Q: What is the target, and where is its site?

A: It is a terminase small subunit, possibly just one domain, from an unclassified Caudoviricetes phage. The site is mostly helical, mixing hydrophobic side chains with glutamates. No binder here has been made or tested; structures and outcomes alike are computed.

Q: Here is the target: MINHYARATPNTRQGKLIEKAMEQAVKETAIKHGNYRDRLQAIELLFFEGYSVPKVSMILSFSERTIQRWKIDFVNSVGKNAGF

And the starting antibody Fv: VH: QVQLQQPGAELVKPGASVKLSCKASGYFFSFFYIHWVKQRPGRGLEWIGRIYISDGDTAYNEKFKSKATLTVDKPSSTAYMALSSLTSADSAVYYCARTAQYVITDLRYWGQGTTLTVSS VL: QAVVTQESALTTSPGETVTLTCRSSTGAVTTSNYANWVQEKPDHLFTGLIGGMLSPFPGVPARFSGSLIGDKAALTITGGQTEDEAIYFCALWLSGQFVFGGGTKLTVL

The two are predicted to dock like this:
């Protein structure tokens, strides 16, 4: 669901709502986590560049479990900020 | 689909100024840098500078600090590069390219380039 | 001032493997230099192939790979195709800026 919306055209009403929720999720990640730079780098690779979890794991040298956890944390934050 | 749209050509006279545009679509514009690159025939590519869209923060190649000014208009999703005091050495193709904030280093998407001709 | 150096031209044939290299005047190229490889086709059509993490972007043909070999960044085309005839630029992140190589013209005969 969030993966689909993250690839949505941002100039649509739906895209603008998701962009705003993502901006808030990025701010929350930076507040909550000391490793926020690693987390947000993973998020950009996953959602903006379209790499798979196994590929991001190899690129950044974190376990797939770690990358999947960071993905889920971000998706949940976006959903919360979008009112899901 | 990510697109960076640039005008194909600009023809200007020596001594004038020009403002080149790069209109972004298909992605969340505020999360990215726009980089500007100069290409002259036989001279390769030169990085001019970058602007972060969210806050307008800029960085320039020292060679271009007195020549180029980077700005952004967030409502129109458009980045601009103004070039001043044009000479024939400024005749080139100028590209915009996008990178993300934390993966600053992925030059995946490029504009088609604007061919600037400075001629009397 | 940093200089990034590439072979000026290379010739290959369809099906052959060719490796393009990218050297920095500042020292060995490392993962912290975020080497990118960008393909230029006629009429000034620029497309990124390899990102700064040495991985092909999604959708890039599998024959393209990025690596570090000794002190250099490398682009390897395994089983080259006639449509791979292009100019290939590397870009290195050096002291807060991209520095481009002079480009390698790859001819596929």
């Amino acid at each position: 669901m969030i993966n689909h919306y993250a690839r949505a055209t941002p100039n649509t009403r739906q895209g603008k709502l998701i962009e705003k929720a993502m901006e808030q999720a990025v701010k929350e990640t930076a507040i909550k986590h000391g490793n926020y730079r690693d987390r947000l780098q993973a998020i950009e690779l996953l959602f903006f560049e379209g790499y798979s979890v196994p590929k991001v794991s190899m690129i950044l040298s974190f376990s797939e479990r770690t990358i999947q956890r960071w993905k889920i944390d971000f998706v949940n934050s976006v959903g919360k900020n979008a009112g899901f | 689909q990510v697109q960076l749209q640039q005008p194909g050509a600009e023809l200007v006279k020596p001594g004038a100024s020009v403002k080149l545009s790069c209109k972004a679509s298909g992605y969340f514009f505020s999360f990215f840098y726009i980089h500007w690159v100069k290409q002259r025939p036989g001279r390769g590519l030169e990085w001019i500078g970058r602007i972060y869209i969210s806050d307008g923060d800029t960085a320039y190649n020292e060679k271009f600090k007195s020549k180029a000014t980077l700005t952004v208009d967030k409502p129109s999703s458009t980045a601009y590069m103004a070039l001043s005091s044009l000479t024939s050495a400024d005749s080139a193709v100028y590209y915009c390219a996008r990178t993300a904030q934390y993966v600053i280093t992925d030059l995946r998407y490029w504009g088609q380039g604007t061919t600037l001709t400075v001629s009397s | 001032q940093a200089v990034v150096t590439q072979e000026s031209a290379l010739t290959t044939s369809p099906g052959e493997t060719v490796t393009l290299t990218c050297r920095s005047s500042t020292g060995a190229v490392t993962t912290s230099n975020y080497a990118n490889w960008v393909q230029e086709k006629p009429d000034h059509l620029f497309t990124g192939l390899i990102g700064g993490m040495l991985s092909p972007f999604p959708g890039v043909p599998a024959r393209f790979s990025g690596s570090l070999i000794g002190d250099k960044a490398a682009l390897t085309i395994t089983g080259g195709q006639t449509e791979d005839e292009a100019i290939y630029f590397c870009a290195l992140w050096l002291s807060g800026q991209f520095v481009f190589g002079g480009g390698t013209k790859l001819t596929v005969l």

How are residues and variants described?

A: Numbering is sequential along each chain. Binder residues carry HC (heavy chain) or LC (light chain); all others are the target's. Each variant is compared with the reference, the best design so far.

Q: What does HC Y102W do to target engagement?

A: It probably weakens it. HC Tyr102 in CDR-H3 lies against Leu40, Gln41 and Glu44, with backbone hydrogen bonds to the last two. Tryptophan yields no reliable pose, perhaps because its larger ring does not fit.

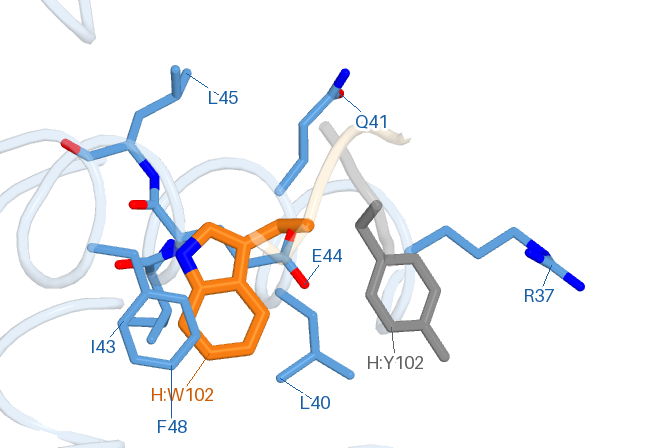
HC Y102W overlaid on the reference pose near Leu40, Gln41 and Glu44, with the old side chain gray, the new orange and target residues blue. These views use one predicted model apiece and draw its polar contacts as dashes; some don't hold up in repeat predictions, and the text doesn't count them.

Q: Is the binder worse after HC I53V?

A: No, it is predicted to bind far better, and becomes the reference. Neither side chain at this CDR-H2 position steadily touches the target, but HC Tyr102 gains packing against Tyr36. The smaller valine may act indirectly, letting the loops settle differently.

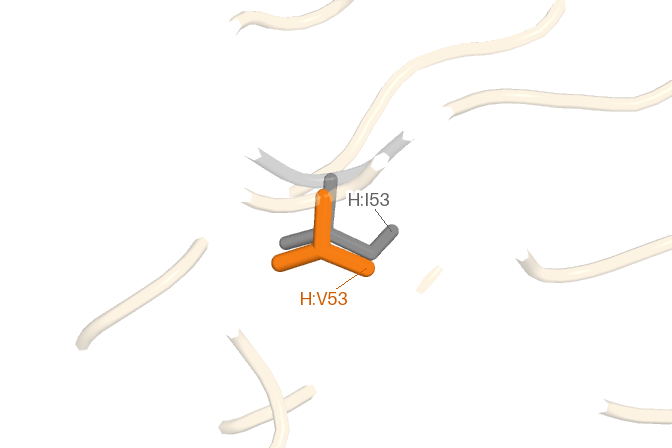
HC I53V, with no target residue nearby.

Q: If we make LC S55V, do we lose affinity?

A: No, predicted affinity is kept, and the reference stands. Serine and valine at this CDR-L2 position both rest against Tyr51 and Ile59.

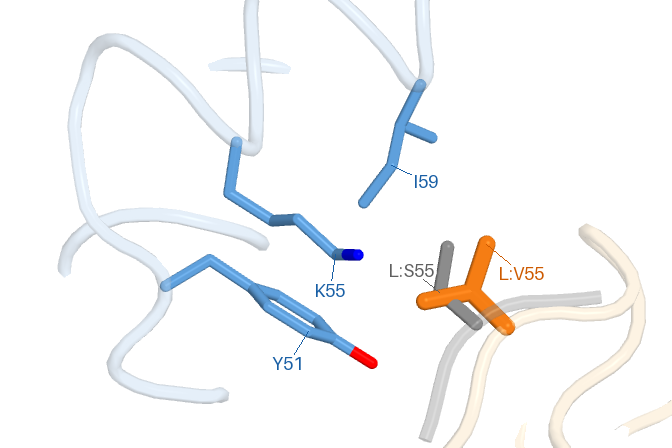
LC S55V beside Tyr51, Lys55 and Ile59.

Q: Does HC F28R/LC P58W give the target a stronger partner?

A: No, a far weaker one is predicted. HC Phe28 in CDR-H1 covers Tyr5, Ala6, Pro10, Gly15, Glu19 and Met22, while LC Pro58 meets Gly50 and Tyr51. The variant has no dependable pose. Charge on a largely nonpolar patch or bulk replacing proline could be responsible.

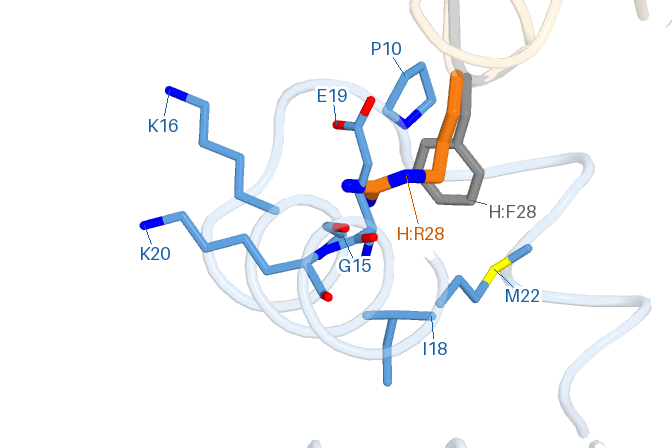
HC F28R overlaid on the reference pose near Pro10, Glu19 and Met22.

Q: How should HC R98H affect engagement?

A: It probably weakens it greatly. HC Arg98, at the base of CDR-H3, only grazes Phe48 and Glu49, yet histidine leaves the pose uncertain. Arginine may support the loop or offset nearby negative charge.

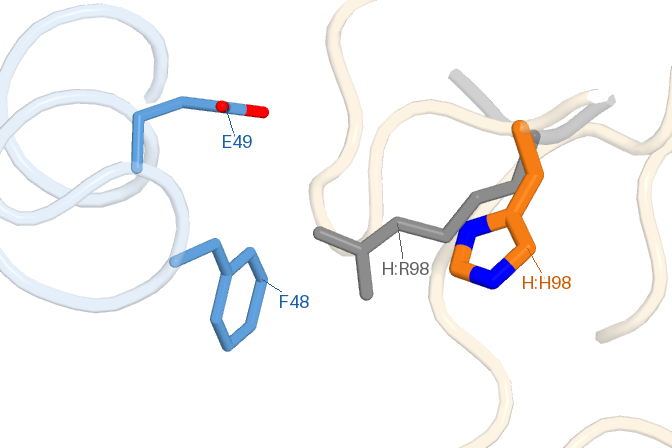
HC R98H overlaid on the reference pose beside Phe48 and Glu49.

Q: Does HC Y52R make a worse binder?

A: No, modelled binding is about the same, so it is not kept. Neither residue at this CDR-H2 position makes a lasting target contact.

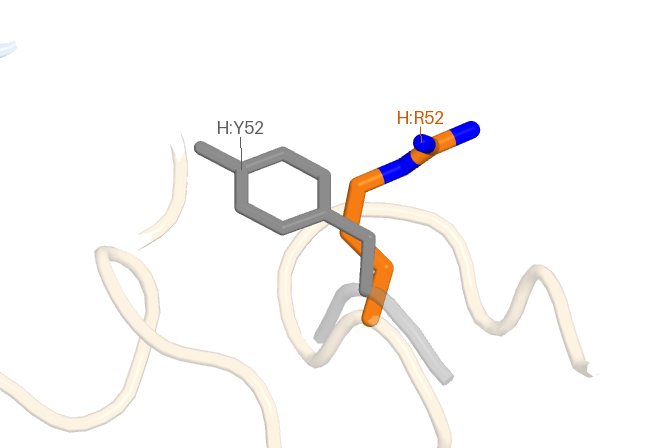
HC Y52R, with no target residue nearby.

Q: Does LC L94Y cost affinity?

A: No, predicted affinity rises, making this the reference. Both leucine and tyrosine in CDR-L3 lack steady contact with the target, so the contacts leave the gain unexplained.

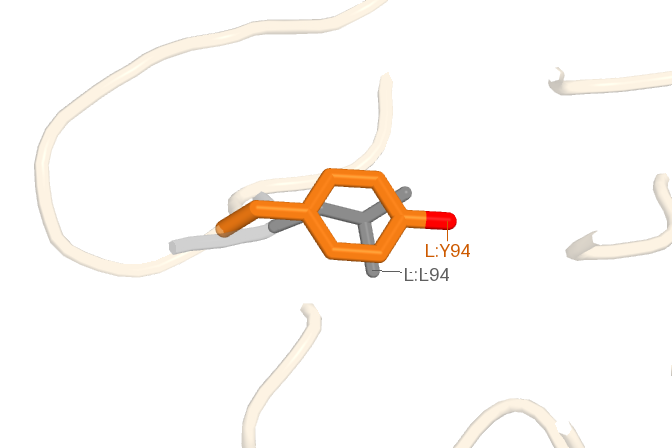
LC L94Y, with no target residue nearby.

Q: Is HC F28S/HC V103Q a stronger partner?

A: No, it is expected to be far weaker. Serine removes the ring covering Ile18, Met22 and their neighbours. Glutamine puts a polar group where HC Val103 fits against Gln41 and Leu45. No convincing pose emerges, and either loss of hydrophobic packing could be the cause.

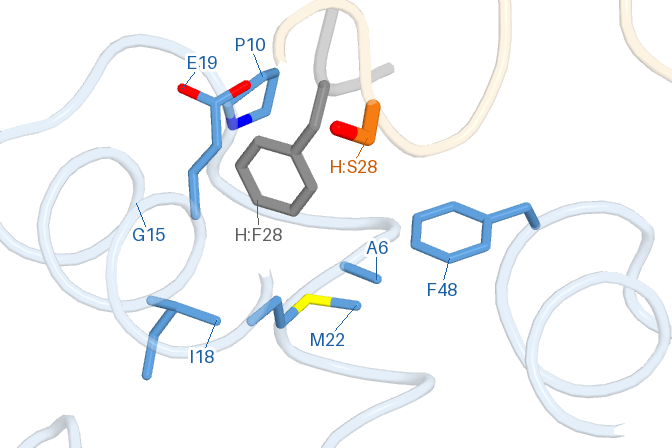
HC F28S near Ile18, Glu19 and Met22.

Q: What happens to engagement with LC S55L/LC P56Y?

A: It probably becomes much weaker. Leucine adds Tyr51 to serine's contact with Ile59, but tyrosine loses the backbone hydrogen bond from LC Pro56 to Tyr51 and only brushes Tyr51 and Lys55. CDR-H1 gains contacts with Glu19, while CDR-H3 loses some with Tyr36, Glu44 and Glu49. The two larger residues may shift the whole binder.

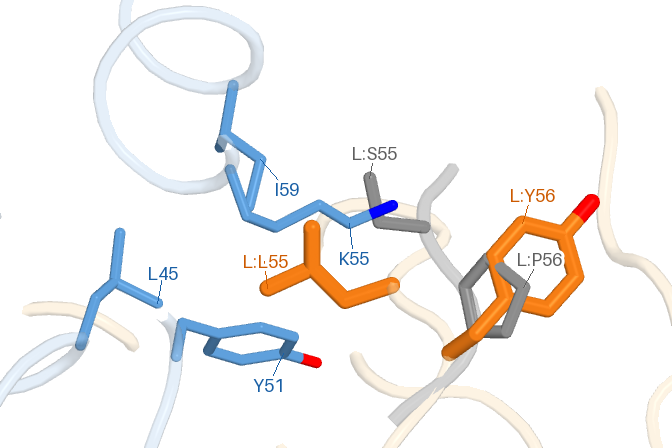
LC S55L/LC P56Y near Tyr51, Lys55 and Ile59.

Q: Is the current reference made worse by LC S55V?

A: No, predicted binding is about equal, and serine stays. Valine reaches Tyr51 and Lys55 as well as Ile59, but LC Met53 loses Leu60, possibly an even trade.

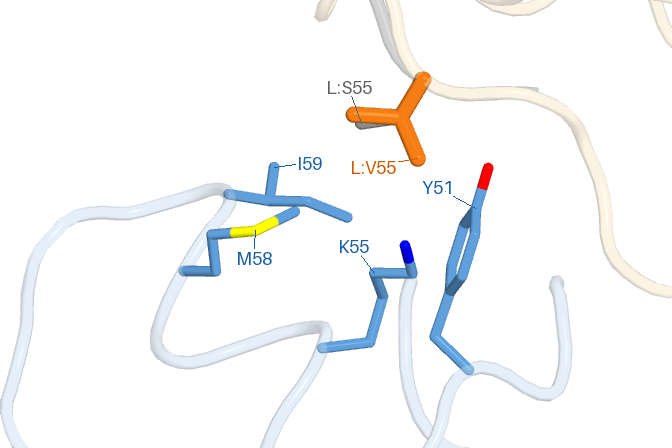
LC S55V beside Tyr51, Lys55 and Ile59.

Q: Do we lose affinity with HC S54L?

A: Yes, predicted affinity falls. HC Ser54 in CDR-H2 has no steady target contact. Leucine just reaches Glu23, and HC Ser30 loses its hydrogen bond to that residue. A nonpolar group seems a poor neighbour for this carboxylate.

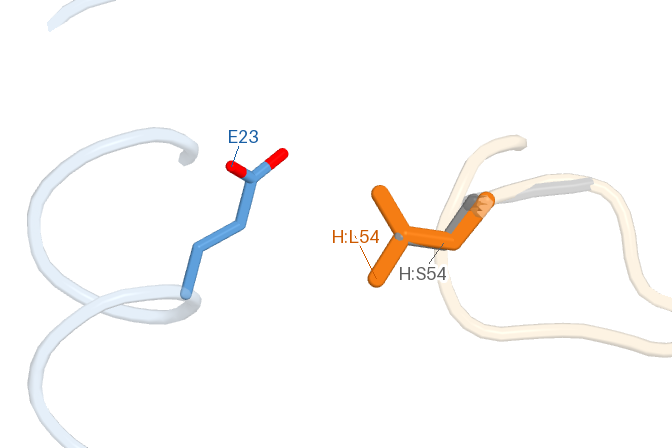
HC S54L beside Glu23.

Q: Does HC R98L offer the target a stronger partner?

A: No, a much weaker one is predicted. Arginine's light touch on Phe48 and Glu49 gives way to an unreliable pose. Like histidine, leucine lacks arginine's reach and dependable positive charge, which may matter more than the sparse contacts suggest.

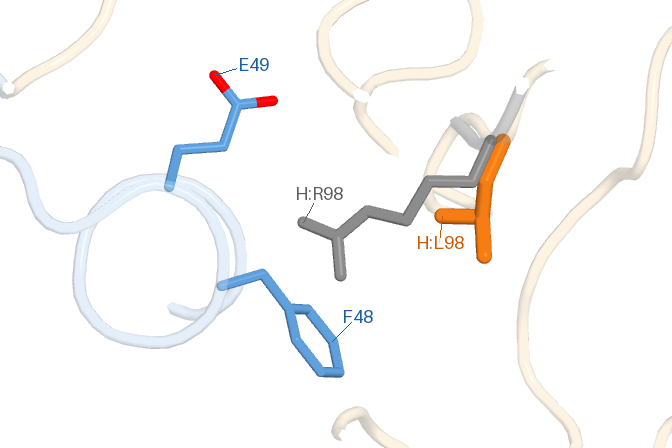
HC R98L beside Phe48 and Glu49.

Q: What is the consequence of HC R108M for engagement?

A: Probably stronger engagement, and this becomes the reference. HC Arg108 in CDR-H3 forms a salt bridge with Glu49 and a hydrogen bond to its backbone. Methionine packs against Glu49 instead, and HC Asp106 now does too. Close packing may be worth more here than an ion pair, which must shed water to form.

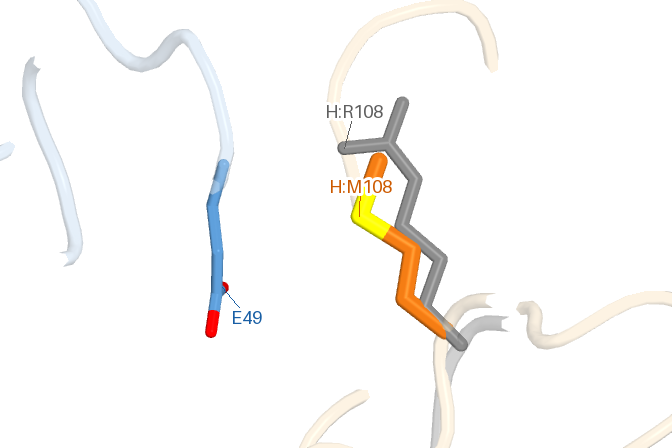
HC R108M beside Glu49.

Q: With that methionine in place, is the binder worse after LC S55V?

A: No, computed binding is again about the same. Valine adds Tyr51 to the Ile59 contact without evident benefit, so serine remains.

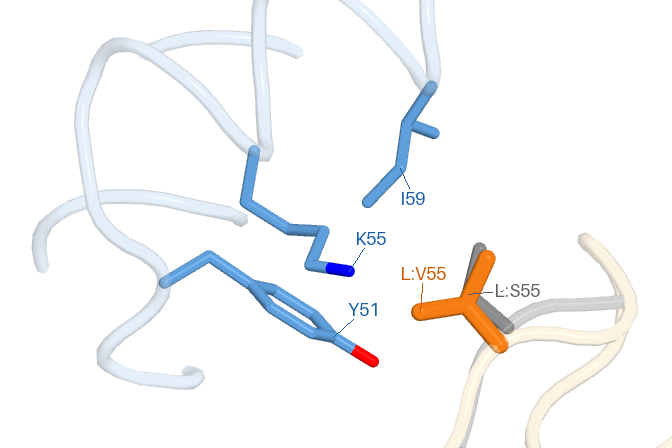
LC S55V beside Tyr51, Lys55 and Ile59.

Q: If we make HC I104E/LC S55V, does affinity drop?

A: Yes, predicted affinity drops sharply. HC Ile104 in CDR-H3 has no steady target contact, and LC Ser55 touches Ile59; the variant has no trustworthy pose. Since valine alone is neutral, suspicion falls on the glutamate or the combination.

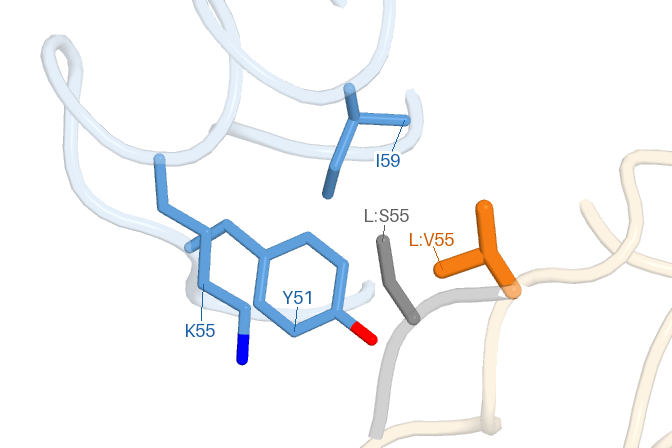
LC S55V near Tyr51, Lys55 and Ile59.

Q: Does HC Y52R/HC I104E make a stronger partner?

A: Yes, a stronger one is predicted, and both replacements enter the reference. Neither position steadily contacts the target, before or after. Arginine alone was neutral earlier, and glutamate fared badly alongside LC Val55, so the two may depend on each other, perhaps by balancing charge. The contacts cannot confirm that.

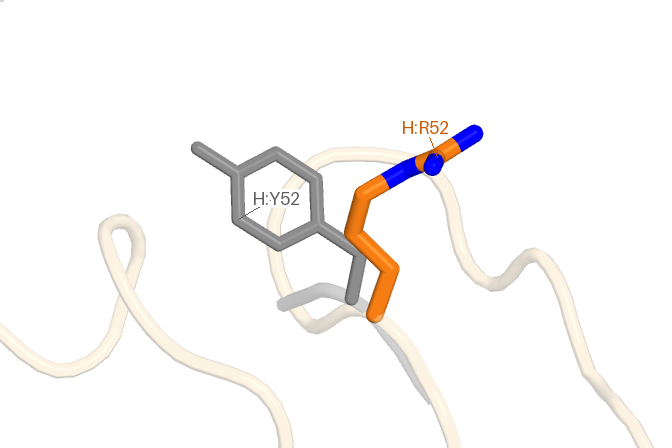
HC Y52R, with no target residue nearby.

Q: How does LC P58E change engagement?

A: It probably weakens it greatly. LC Pro58 nestles against Gly50 and Tyr51. Glutamate keeps only Gly50, and HC Met108 loses its packing on Glu49. Removing proline's ring and adding negative charge near Glu49 may both hurt.

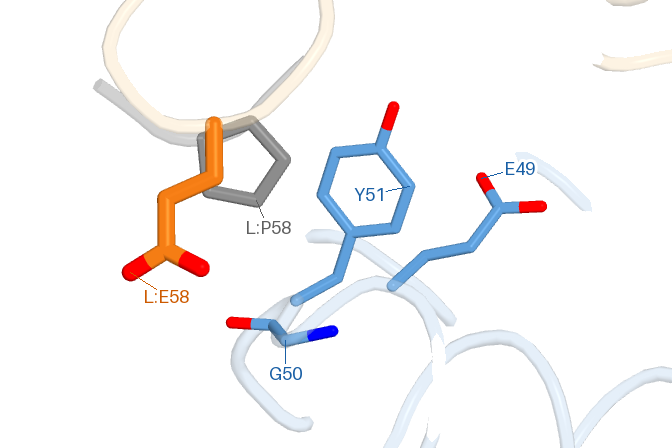
LC P58E beside Glu49, Gly50 and Tyr51.

Q: Is the binder worse after HC S30D/HC F32Y?

A: Yes, it is predicted to bind far worse. In CDR-H1, HC Ser30 hydrogen-bonds to Glu19 and HC Phe32 lies against Phe48. The variant has no credible pose. Aspartate may repel Glu19, or tyrosine's hydroxyl may fit poorly; the effects cannot be separated.

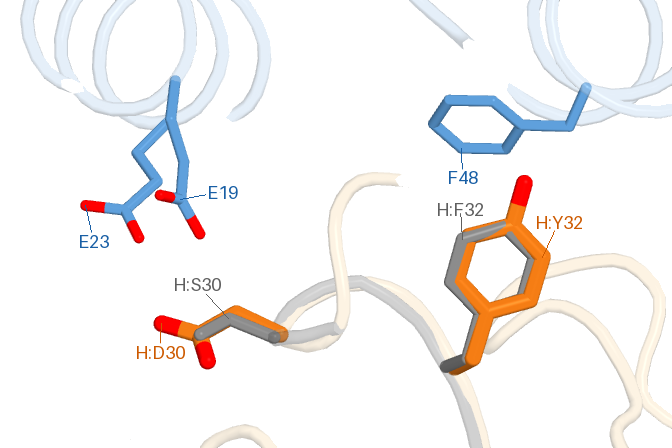
HC S30D/HC F32Y overlaid on the reference pose near Glu19, Glu23 and Phe48.

Q: Which design is best overall?

A: The one carrying HC Y52R/HC I53V/HC I104E/HC R108M/LC L94Y, predicted to bind far better than the start, with a confidently modelled interface.

Its sequence is: VH: QVQLQQPGAELVKPGASVKLSCKASGYFFSFFYIHWVKQRPGRGLEWIGRIRVSDGDTAYNEKFKSKATLTVDKPSSTAYMALSSLTSADSAVYYCARTAQYVETDLMYWGQGTTLTVSS VL: QAVVTQESALTTSPGETVTLTCRSSTGAVTTSNYANWVQEKPDHLFTGLIGGMLSPFPGVPARFSGSLIGDKAALTITGGQTEDEAIYFCALWYSGQFVFGGGTKLTVL

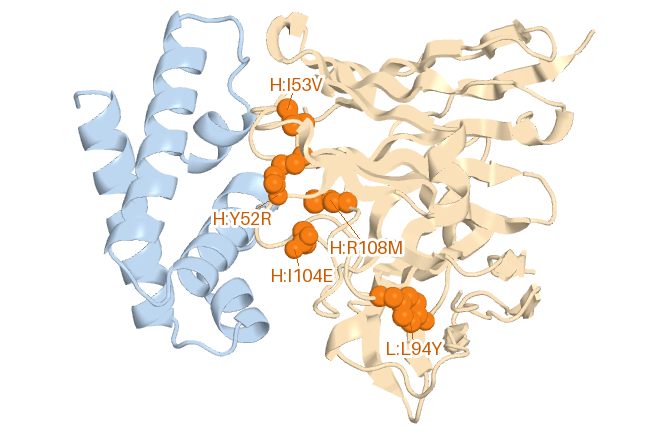
The final complex, with the target pale blue, the binder pale orange and side chains differing from the start as orange spheres.

Q: What does this target want from a binder?

A: The predictions favor aromatic packing in CDR-H1: HC Phe28 over Ile18 and Met22, HC Phe31 against Met22 and Phe48, and HC Phe32 against Phe48, with neutral HC Ser30 bonding to Glu19. In CDR-H3, they favor HC Tyr102 along the helix from Tyr36 to Glu44 and compact HC Val103 against Leu45, both bonding to Glu44 through their backbones. HC Arg98 bonds to the Phe48 backbone, while Glu49 is better served by HC Met108 than by a second arginine.

In CDR-L2, LC Pro56 and LC Pro58 hold Tyr51, LC Met53 covers Ile59 and Leu60, and LC position 55 accepts serine or valine. Away from the target, HC Val53, LC Tyr94 and the pairing of HC Arg52 with HC Glu104 are favored.

The predictions argue against tryptophan at HC 102, histidine or leucine at HC 98, leucine at HC 54 and glutamate at LC 58. With less certainty, since these changes come only in pairs, they also discourage polar replacements at HC 28 and HC 103, an acid at HC 30, tyrosine at HC 32 and added bulk in CDR-L2.